Side-chain substitutions in a minibinder against a DUF1491 family protein

The target was a DUF1491 family protein from Rhodospirillales.

Target sequence: MDSVSWDEERIASHVWIMAGIRSSNQRGIPAMLRHRGEAMSGLLLLKIALLDGTARAYTQQRDLDGRLGWMGVPRDEALPEPEIEAYLERTLARDPDLWLVEVEDPQGRNPFAETALG

Starting binder sequence: SKREEVLKKYLDEQVQEILADALEYVEERAKKEGKKVPKKAVVDVKKLLFGADKDFIESLFDKYAGKFSPFQLVLKIAQAIAEKKVEELNQ

In silico complex, binder last:
């Protein structure tokens, strides 16, 4: 497997995640960084607080063609916020290279859908 | 060029903060590699976009046009500028 140099077509996770947070806030969708992951290639774990006591969470997952997509975790549905928080805590404990961003949006929009690496 | 003018308009609203993030990332990487990093990164974005680096930025835009969305292209350019600044310091 080839190593990827800094100069290839990669955009570092640090760069696109922080830019995504700023873009979200500028569009009026509050976003905050909760955990800093691995700067070059750490994937994003996203929480969307629905402000009704529930939240949705997403992780990035590569498909068979290598494209990144969003997968609802632990299930693809809104869940009680304490359940989401317990899942996020366990997930970060197992993989601290992940980034965690929290978004507040009653509509459940994913403001990172257009900023992800693929 | 038209592409640079579009990026300029978009970049004026966000570029200082995007470039600061890119510089922070490049600084972290450079320190891990034992390289010198800028002591204070006060960056005049307009000087970068329209000064000595203009041809470099245009070459990146030409290279990556069609490979990235417009927002991703701004991110890639900001990262490439930060890389170039560290590279110049370490020759």
């Amino acid at each position: 497997m080839d190593s990827v140099s800094w100069d290839e077509e990669r955009i570092a996770s640090h760069v696109w995640i922080m830019a995504g947070i700023r873009s979200s806030n500028q569009r009026g969708i509050p976003a905050m960084l909760r955990h800093r992951g691995e700067a070059m290639s750490g994937l994003l774990l996203l929480k969307i607080a629905l402000l009704d006591g529930t939240a949705r969470a997403y992780t990035q997952q590569r498909d068979l063609d290598g494209r990144l997509g969003w997968m609802g975790v632990p299930r693809d549905e809104a869940l009680p916020e304490p359940e989401i928080e317990a899942y996020l805590e366990r997930t970060l404990a197992r993989d601290p290279d992940l980034w965690l961003v929290e978004v507040e949006d009653p509509q459940g929009r994913n403001p990172f859908a257009e900023t992800a690496l693929g | 060029s038209k592409r640079e003018e579009v990026l300029k308009k978009y970049l004026d609203e966000q570029v200082q903060e995007i470039l600061a993030d890119a510089l922070e990332y490049v600084e972290e990487r450079a320190k891990k590699e034992g390289k010198k990093v800028p002591k204070k990164a006060v960056v005049d974005v307009k000087k970068l976009l329209f000064g000595a680096d203009k041809d470099f930025i245009e070459s990146l835009f030409d290279k990556y046009a069609g490979k990235f969305s417009p927002f991703q292209l701004v991110l890639k350019i900001a990262q490439a500028i930060a890389e170039k600044k560290v590279e110049e310091l370490n020759q």

All structures and binding changes described here were predicted by computation rather than observed.

The first candidate carried Lys67Leu/Ser69Asn/Leu75Gln/Gln79Val. In the starting binder, which served as the template, Lys67 formed a salt bridge with target Glu9, Ser69 grazed target Glu114, Leu75 lay against target Ile11, Val15, Trp16 and Ala19, and Gln79 hydrogen-bonded to the backbone of target Ala12. Following these substitutions, the complex showed severely impaired predicted binding. No reliable pose emerged. Placing an amide in a hydrophobic patch while removing polar links was probably costly.

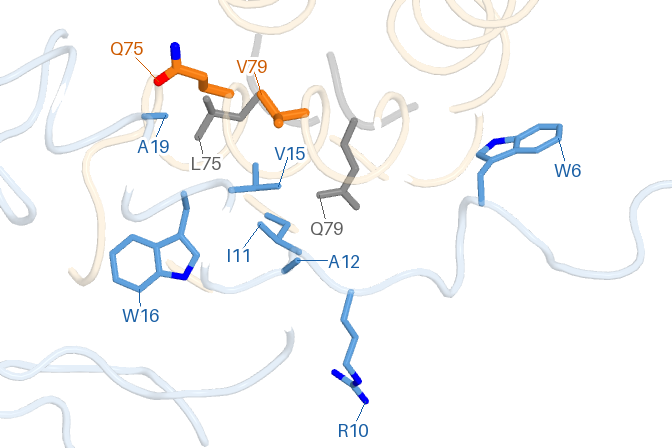
Leu75Gln and Gln79Val near target Ile11, Ala12, Val15 and Trp16, with old side chains gray, new ones orange and target residues blue. Throughout, dashed lines are the polar contacts of just the one model drawn; the text follows the consensus of the predictions, so the two can differ.

In Asp12Ser/Gln14Glu/Glu17Asp/Tyr25Phe, the binder's Asp12 had no stable contact, Gln14 hydrogen-bonded to target Gln26, Glu17 paired with target Arg22, and Tyr25 rested on target Ala12, His14, Val15, Ala39 and Met40. The substitutions boosted predicted affinity, and this candidate became the template. Asp17 kept the salt bridge and Phe25 the ring's contacts, while Glu14 only brushed target Gln26. Shedding a hydroxyl may have suited the largely nonpolar site, although no substitution was isolated.

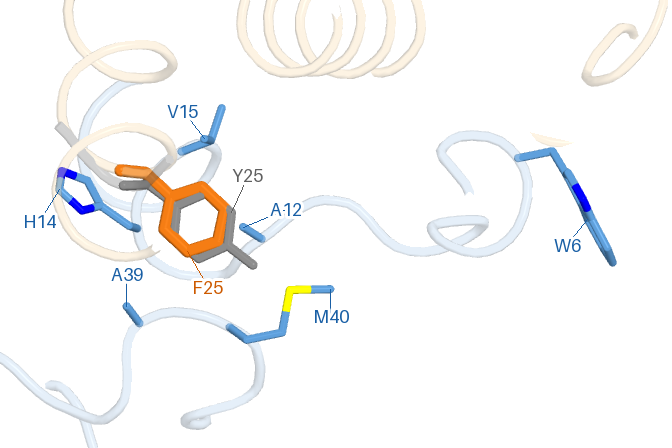
Tyr25Phe among target Ala12, His14, Val15, Ala39 and Met40.

Glu27Ile/Gln72Leu replaced a glutamate with no lasting contact and a glutamine that touched target Leu117 and hydrogen-bonded to the backbone of target Ala116. The prediction was essentially no change in binding, and the template stayed. Leu72 settled against target Ile11 and Thr115, and packing shifted elsewhere. New hydrophobic contact may have offset the lost hydrogen bond.

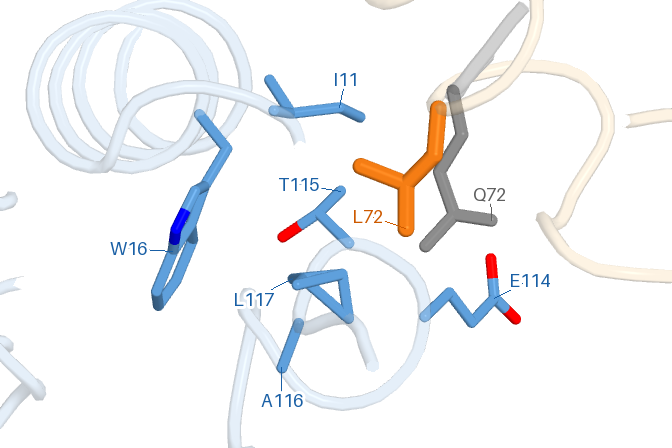
Gln72Leu beside target Ile11, Thr115, Ala116 and Leu117.

Phe25Thr/Phe68Asn removed two aromatic rings, the first seated between target Ala12, His14, Val15, Ala39 and Met40, the second on target Ile11 and Leu117. The pair was predicted to render the binder far less potent than the template. The complex could not be modelled confidently, presumably because small polar side chains left both surfaces poorly covered.

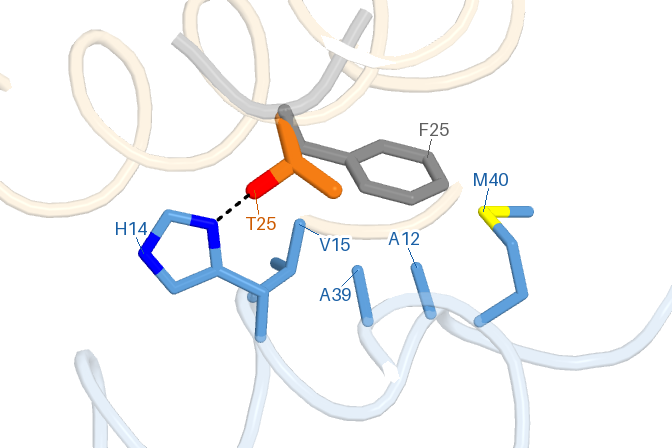
Phe25Thr with target His14, Val15, Ala39 and Met40.

Lys39Glu/Gln72Leu reversed a charge in a binder loop that made no regular contact and again removed the hydrogen bond to target Ala116. Of the template and this variant, the better predicted binder was the template. Leu72 again met target Ile11 and Thr115, and Glu39 found no partner. The contacts did not explain the decline.

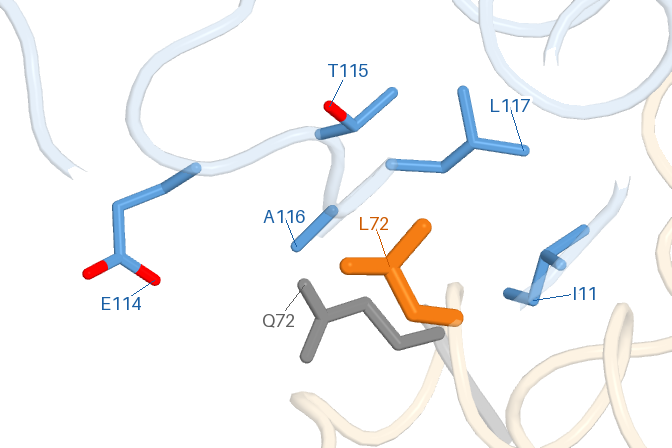
Gln72Leu near target Ile11, Glu114 and Thr115.

In Ile18Asn/Glu58Asp, the outgoing isoleucine only skimmed target Ala19, and the glutamate lay outside the interface. Following the substitutions, the modelled complex showed impaired binding. Asn18 packed against target Ala19 without gaining a hydrogen bond, and Asp58 stayed clear of the target. Either could have been responsible; aspartate, for instance, generally supports a helix less well than glutamate.

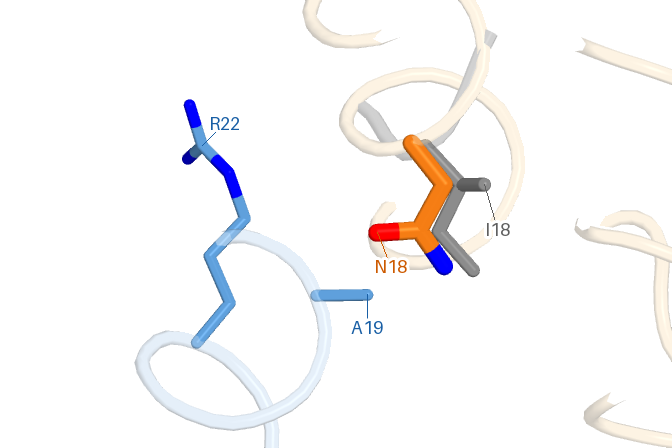
Ile18Asn beside target Ala19 and Arg22.

Glu14Thr/Phe25Leu/Tyr64Phe/Gln72Asn altered the ring beside target His14 and Met40, the hydrogen bond to target Ala116, and the light contacts of Glu14 with target Gln26 and of Tyr64 with target Glu8 and Glu9. The combination severely compromised predicted affinity. No dependable pose was found. Leucine lacks a ring's flat face and asparagine has less reach than glutamine, either of which may have mattered.

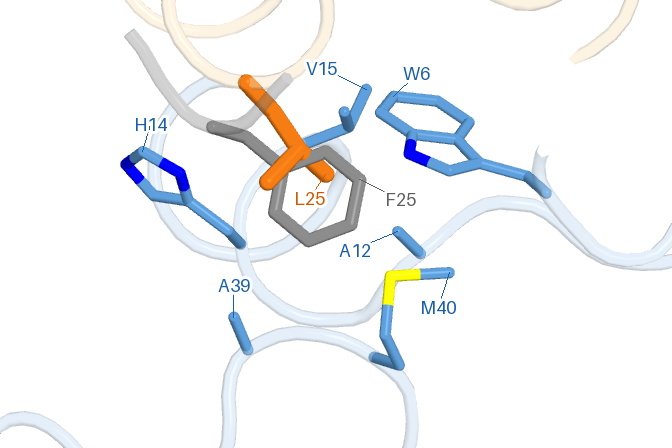
Phe25Leu among target Ala12, His14, Val15 and Met40.

Val15Gly removed a binder side chain that had no persistent contact with the target. The result was a better predicted binder, which became the template. Gly15 made no contact either, so the benefit was presumably indirect, perhaps a small adjustment of the helix carrying Asp17, Asp21 and Phe25.

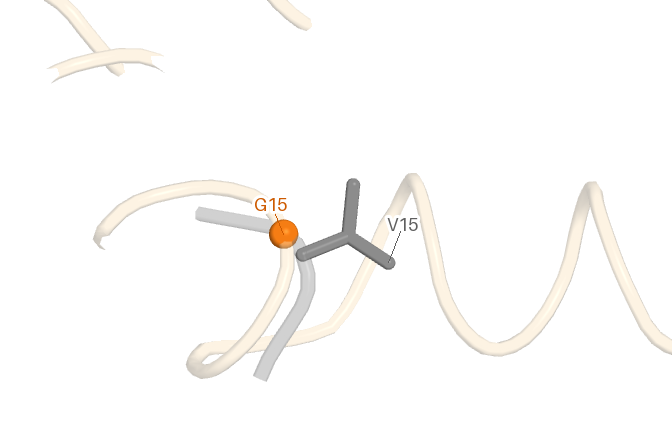
Val15Gly, with no target residue close enough to be drawn.

Asp21Glu/Phe25Glu/Tyr64Phe/Gln79Val came next. In the template, Asp21 touched target Met18 and paired with target Arg22, Phe25 lay on target Ala12, His14, Ala39 and Met40, Tyr64 hydrogen-bonded to the backbone of target Glu8, and Gln79 to that of target Arg10 and Ala12. The set was expected to make the binder much less potent. Its placement became uncertain, plausibly because a carboxylate entered a nonpolar site while groups that bonded to the target backbone disappeared.

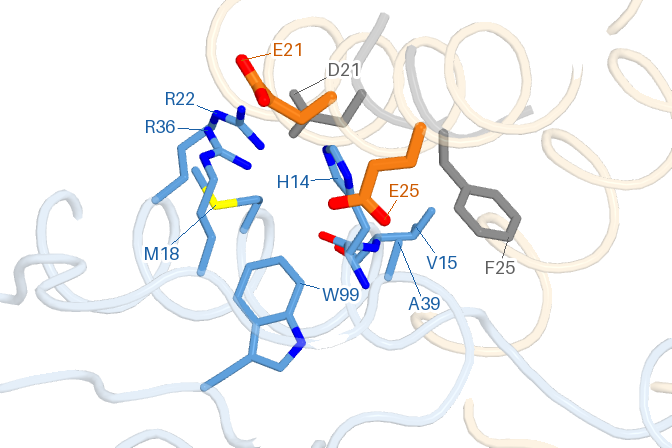
Phe25Glu and Asp21Glu overlaid on the template's pose, near target His14, Met18, Arg22 and Ala39.

Asp17Glu/Phe25Trp/Lys67His/Phe71Leu changed the salt-bridge partners of target Arg22 and Glu9, the ring beside target His14, and the ring lying on target Ala19 and Thr115. Between template and variant, the prediction favored the template by a wide margin. The variant had no convincing pose. Glu17 had been accommodated in the starting binder, so tryptophan's bulk, histidine's weak charge or the lost ring at 71 seemed likelier causes.

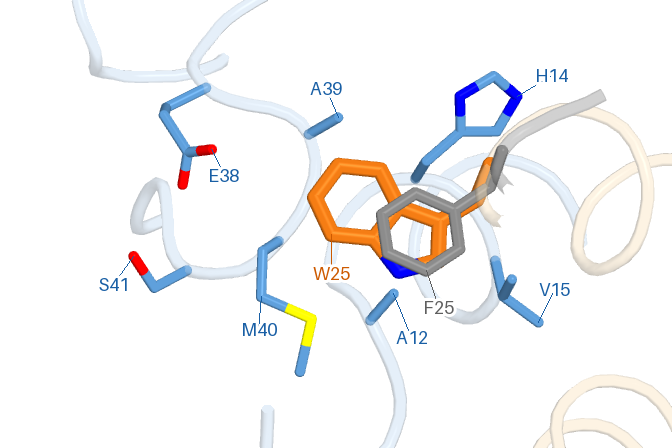
Phe25Trp overlaid on the template's pose, near target His14, Ala39 and Met40.

Ile18Asn/Lys39Glu replaced an isoleucine now resting on target Ala19 and a loop lysine away from the interface. Following this pair, the complex showed improved predicted binding, and both were carried into the template. Asn18 hydrogen-bonded to target Arg22, binder Tyr64 gained contact with target Glu9, and Glu39 remained unpartnered. The new hydrogen bond was a plausible cause, but both substitutions had appeared in weaker candidates, so their value apparently depended on context, possibly on Gly15.

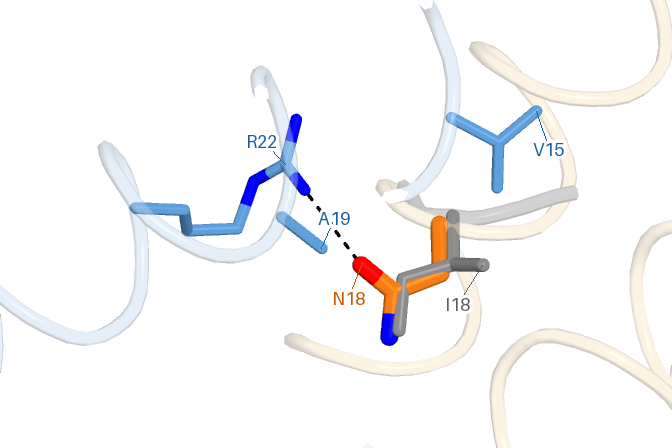
Ile18Asn with target Val15, Ala19 and Arg22.

Gly15Val/Asn18Ile/Phe25Tyr/Gln72Met restored three starting residues and replaced a glutamine now lying on target Ile11. Gly15 had touched nothing, Asn18 had bonded to target Arg22, and Phe25 had occupied the site by target His14. These substitutions greatly compromised computed affinity. Tyr25 added contact with target Val15, and Met72 reached target Trp16 and Thr115, but Ile18 lost the hydrogen bond. The extra packing apparently could not compensate for undoing earlier changes.

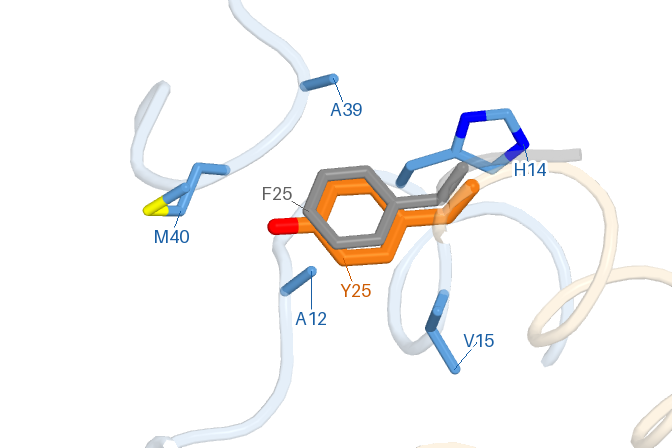
Phe25Tyr among target Ala12, His14, Val15, Ala39 and Met40.

Glu27Ile, alone this time, replaced a helical residue with no regular target contact. It gave a much worse predicted binder. Ile27 made no contact either, but binder Asp21 and Glu24 lost their packing on target Met18 and His14, while Phe25 and Arg29 gained packing on target Val15 and Met40. The helix may have settled differently, although why an earlier template had tolerated Ile27 alongside Leu72 was unclear.

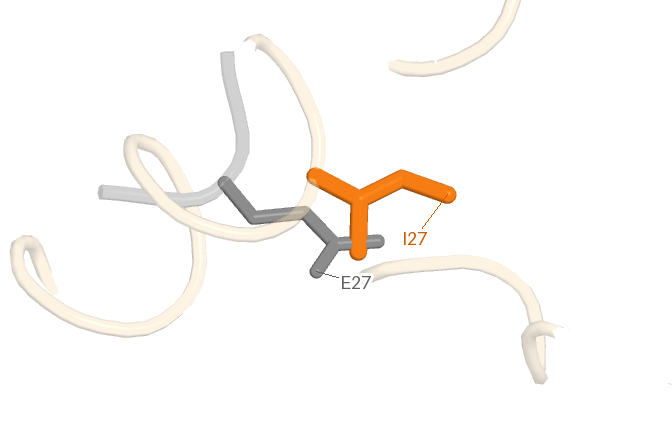
Glu27Ile, with no target residue within drawing range.

Gln72Leu, also alone, exchanged the glutamine lying on target Ile11. It was predicted to leave the binder about as potent as the template, which was retained. Leu72 extended its contacts to target Thr115 and Leu117, while binder Asp17 lost its salt bridge to target Arg22. Added hydrophobic contact here seemed to bring no net benefit.

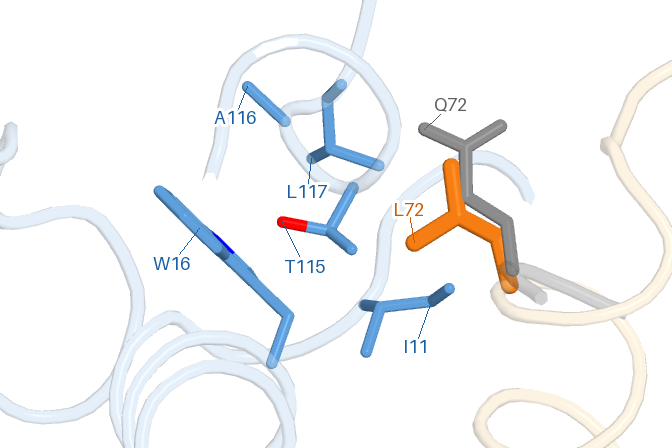
Gln72Leu beside target Ile11, Trp16, Thr115 and Leu117.

In Glu14Gly/Asn18Thr/Pro70Lys/Lys76Glu, the binder's Glu14 had brushed the target helix from Ala19 to Gln26, Asn18 had bonded to target Arg22, and Pro70 had no stable contact. Lys76 had lain on target Ile11 and hydrogen-bonded to the backbone of target Glu8 and Arg10. Of the two designs, the template was by far the better predicted binder. The variant could not be placed reliably. Glutamate cannot donate lysine's hydrogen bonds and may also have been repelled by the acidic target loop.

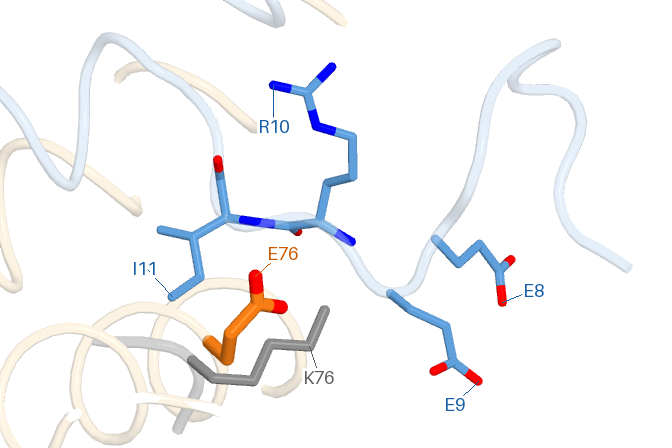
Lys76Glu overlaid on the template's pose, beside target Glu8, Glu9, Arg10 and Ile11.

Glu58Asp/Gln72Leu shortened an acid outside the interface and again replaced the glutamine on target Ile11. Following these substitutions, predicted binding was impaired. Leu72 added contact with target Thr115, and among other shifts binder Asp21 and Glu24 lost their packing on target Met18 and His14. Since Gln72Leu alone had been neutral, Asp58 was the likelier cause, consistent with its earlier appearance.

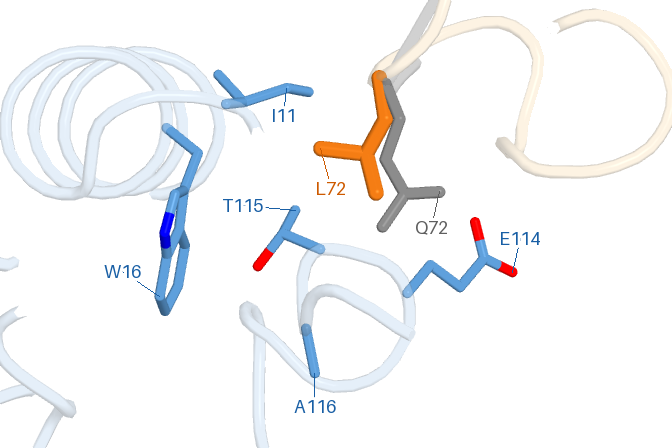
Gln72Leu near target Ile11, Trp16 and Thr115.

Ala65Ser added a hydroxyl at a binder position with no lasting target contact. The substitution spared predicted affinity, and the template stood. Ser65 stayed off the target, and binder Gln72 picked up contact with target Leu117. So small a change was apparently easy to accommodate.

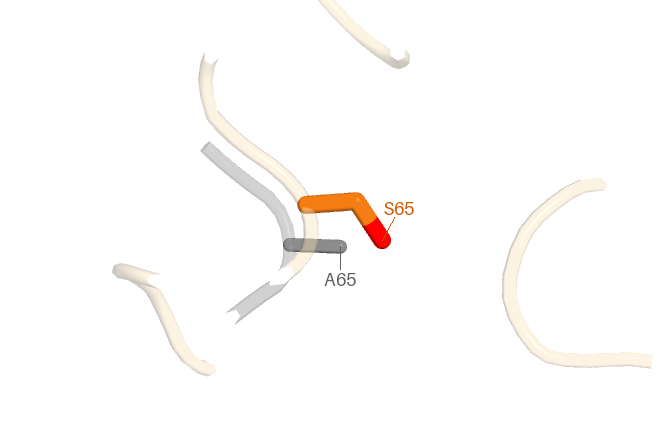
Ala65Ser, with no target residue near enough to show.

Glu14Asp/Asp17Glu/Asp21Ala/Lys67Glu altered the lightly engaged Glu14, both aspartates paired with target Arg22, and the lysine paired with target Glu9. The prediction was a far worse binder. The pose shifted, none of the new residues held a contact, and binder Asn18, Phe25 and Phe71 let go of target Arg22, Met40 and Ala19, respectively. Disrupting charge pairing on both helices probably dislodged the binder.

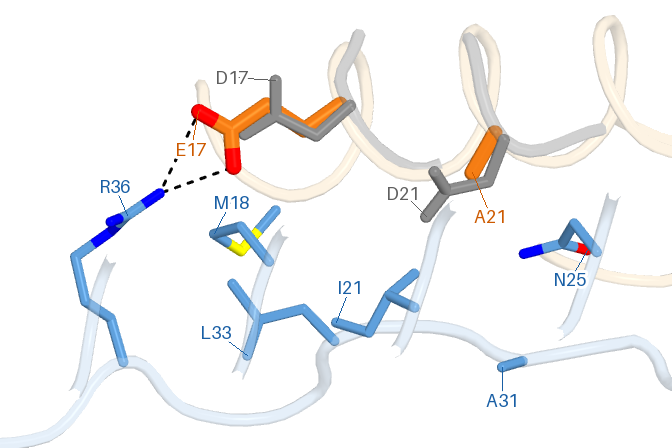
Asp21Ala and Asp17Glu, with the template overlaid on the variant's pose, near target Met18, Ile21, Asn25 and Arg36.

Asn18Gln/Phe25Trp/Ser69Tyr/Phe71Thr changed the hydrogen-bond partner of target Arg22, the ring beside target His14, a serine grazing target Thr115, and the ring on target Ala19 and Thr115. These substitutions were predicted to render the binder far less potent. No trustworthy pose resulted. Crowding at 25 and lost hydrophobic cover at 71 were plausible but inseparable causes.

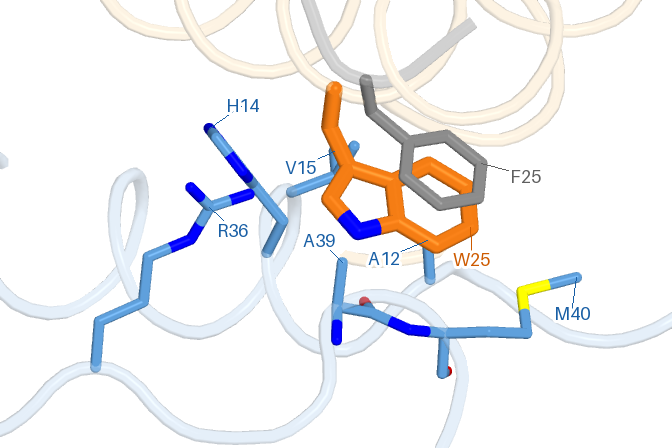
Phe25Trp overlaid on the template's pose, near target His14, Val15, Arg36 and Met40.

The best design overall was therefore the template carrying Asp12Ser/Gln14Glu/Val15Gly/Glu17Asp/Ile18Asn/Tyr25Phe/Lys39Glu. It had a confidently modelled interface and was predicted to bind far better than the starting binder.

Final binder sequence: SKREEVLKKYLSEEGQDNLADALEFVEERAKKEGKKVPEKAVVDVKKLLFGADKDFIESLFDKYAGKFSPFQLVLKIAQAIAEKKVEELNQ

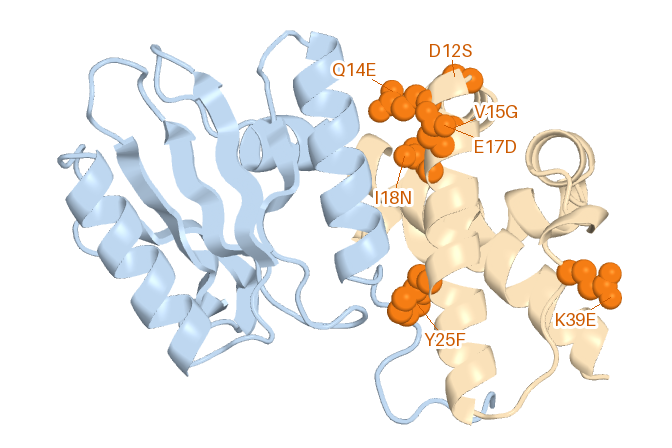
The whole final complex, with the target pale blue, the binder pale orange and side chains that differ from the start as orange spheres.

Against this target, the predictions favored a binder with polar partners for target Arg22, namely Asp17, Asn18 and Asp21, on a helix that also laid Glu24 against target His14 and Phe25 against target Ala12, His14, Ala39 and Met40. Elsewhere they favored hydrophobic Phe68, Phe71 and Leu75 over the surface formed by target Ile11, Val15, Trp16, Ala19 and Thr115. The target loop from Glu8 to Ala12 was served by a positive charge at binder position 67, packing from Tyr64, and hydrogen-bond donors at 76 and 79. Position 72 accepted glutamine or leucine.

The predictions disfavored candidates with nonaromatic residues or tryptophan at 25, polar replacements at 68, 71 or 75, or acids at 67 or 76, although these substitutions were only tried in combination. Positions off the interface also mattered: the predictions favored glycine at 15 and keeping glutamate at 27 and probably at 58.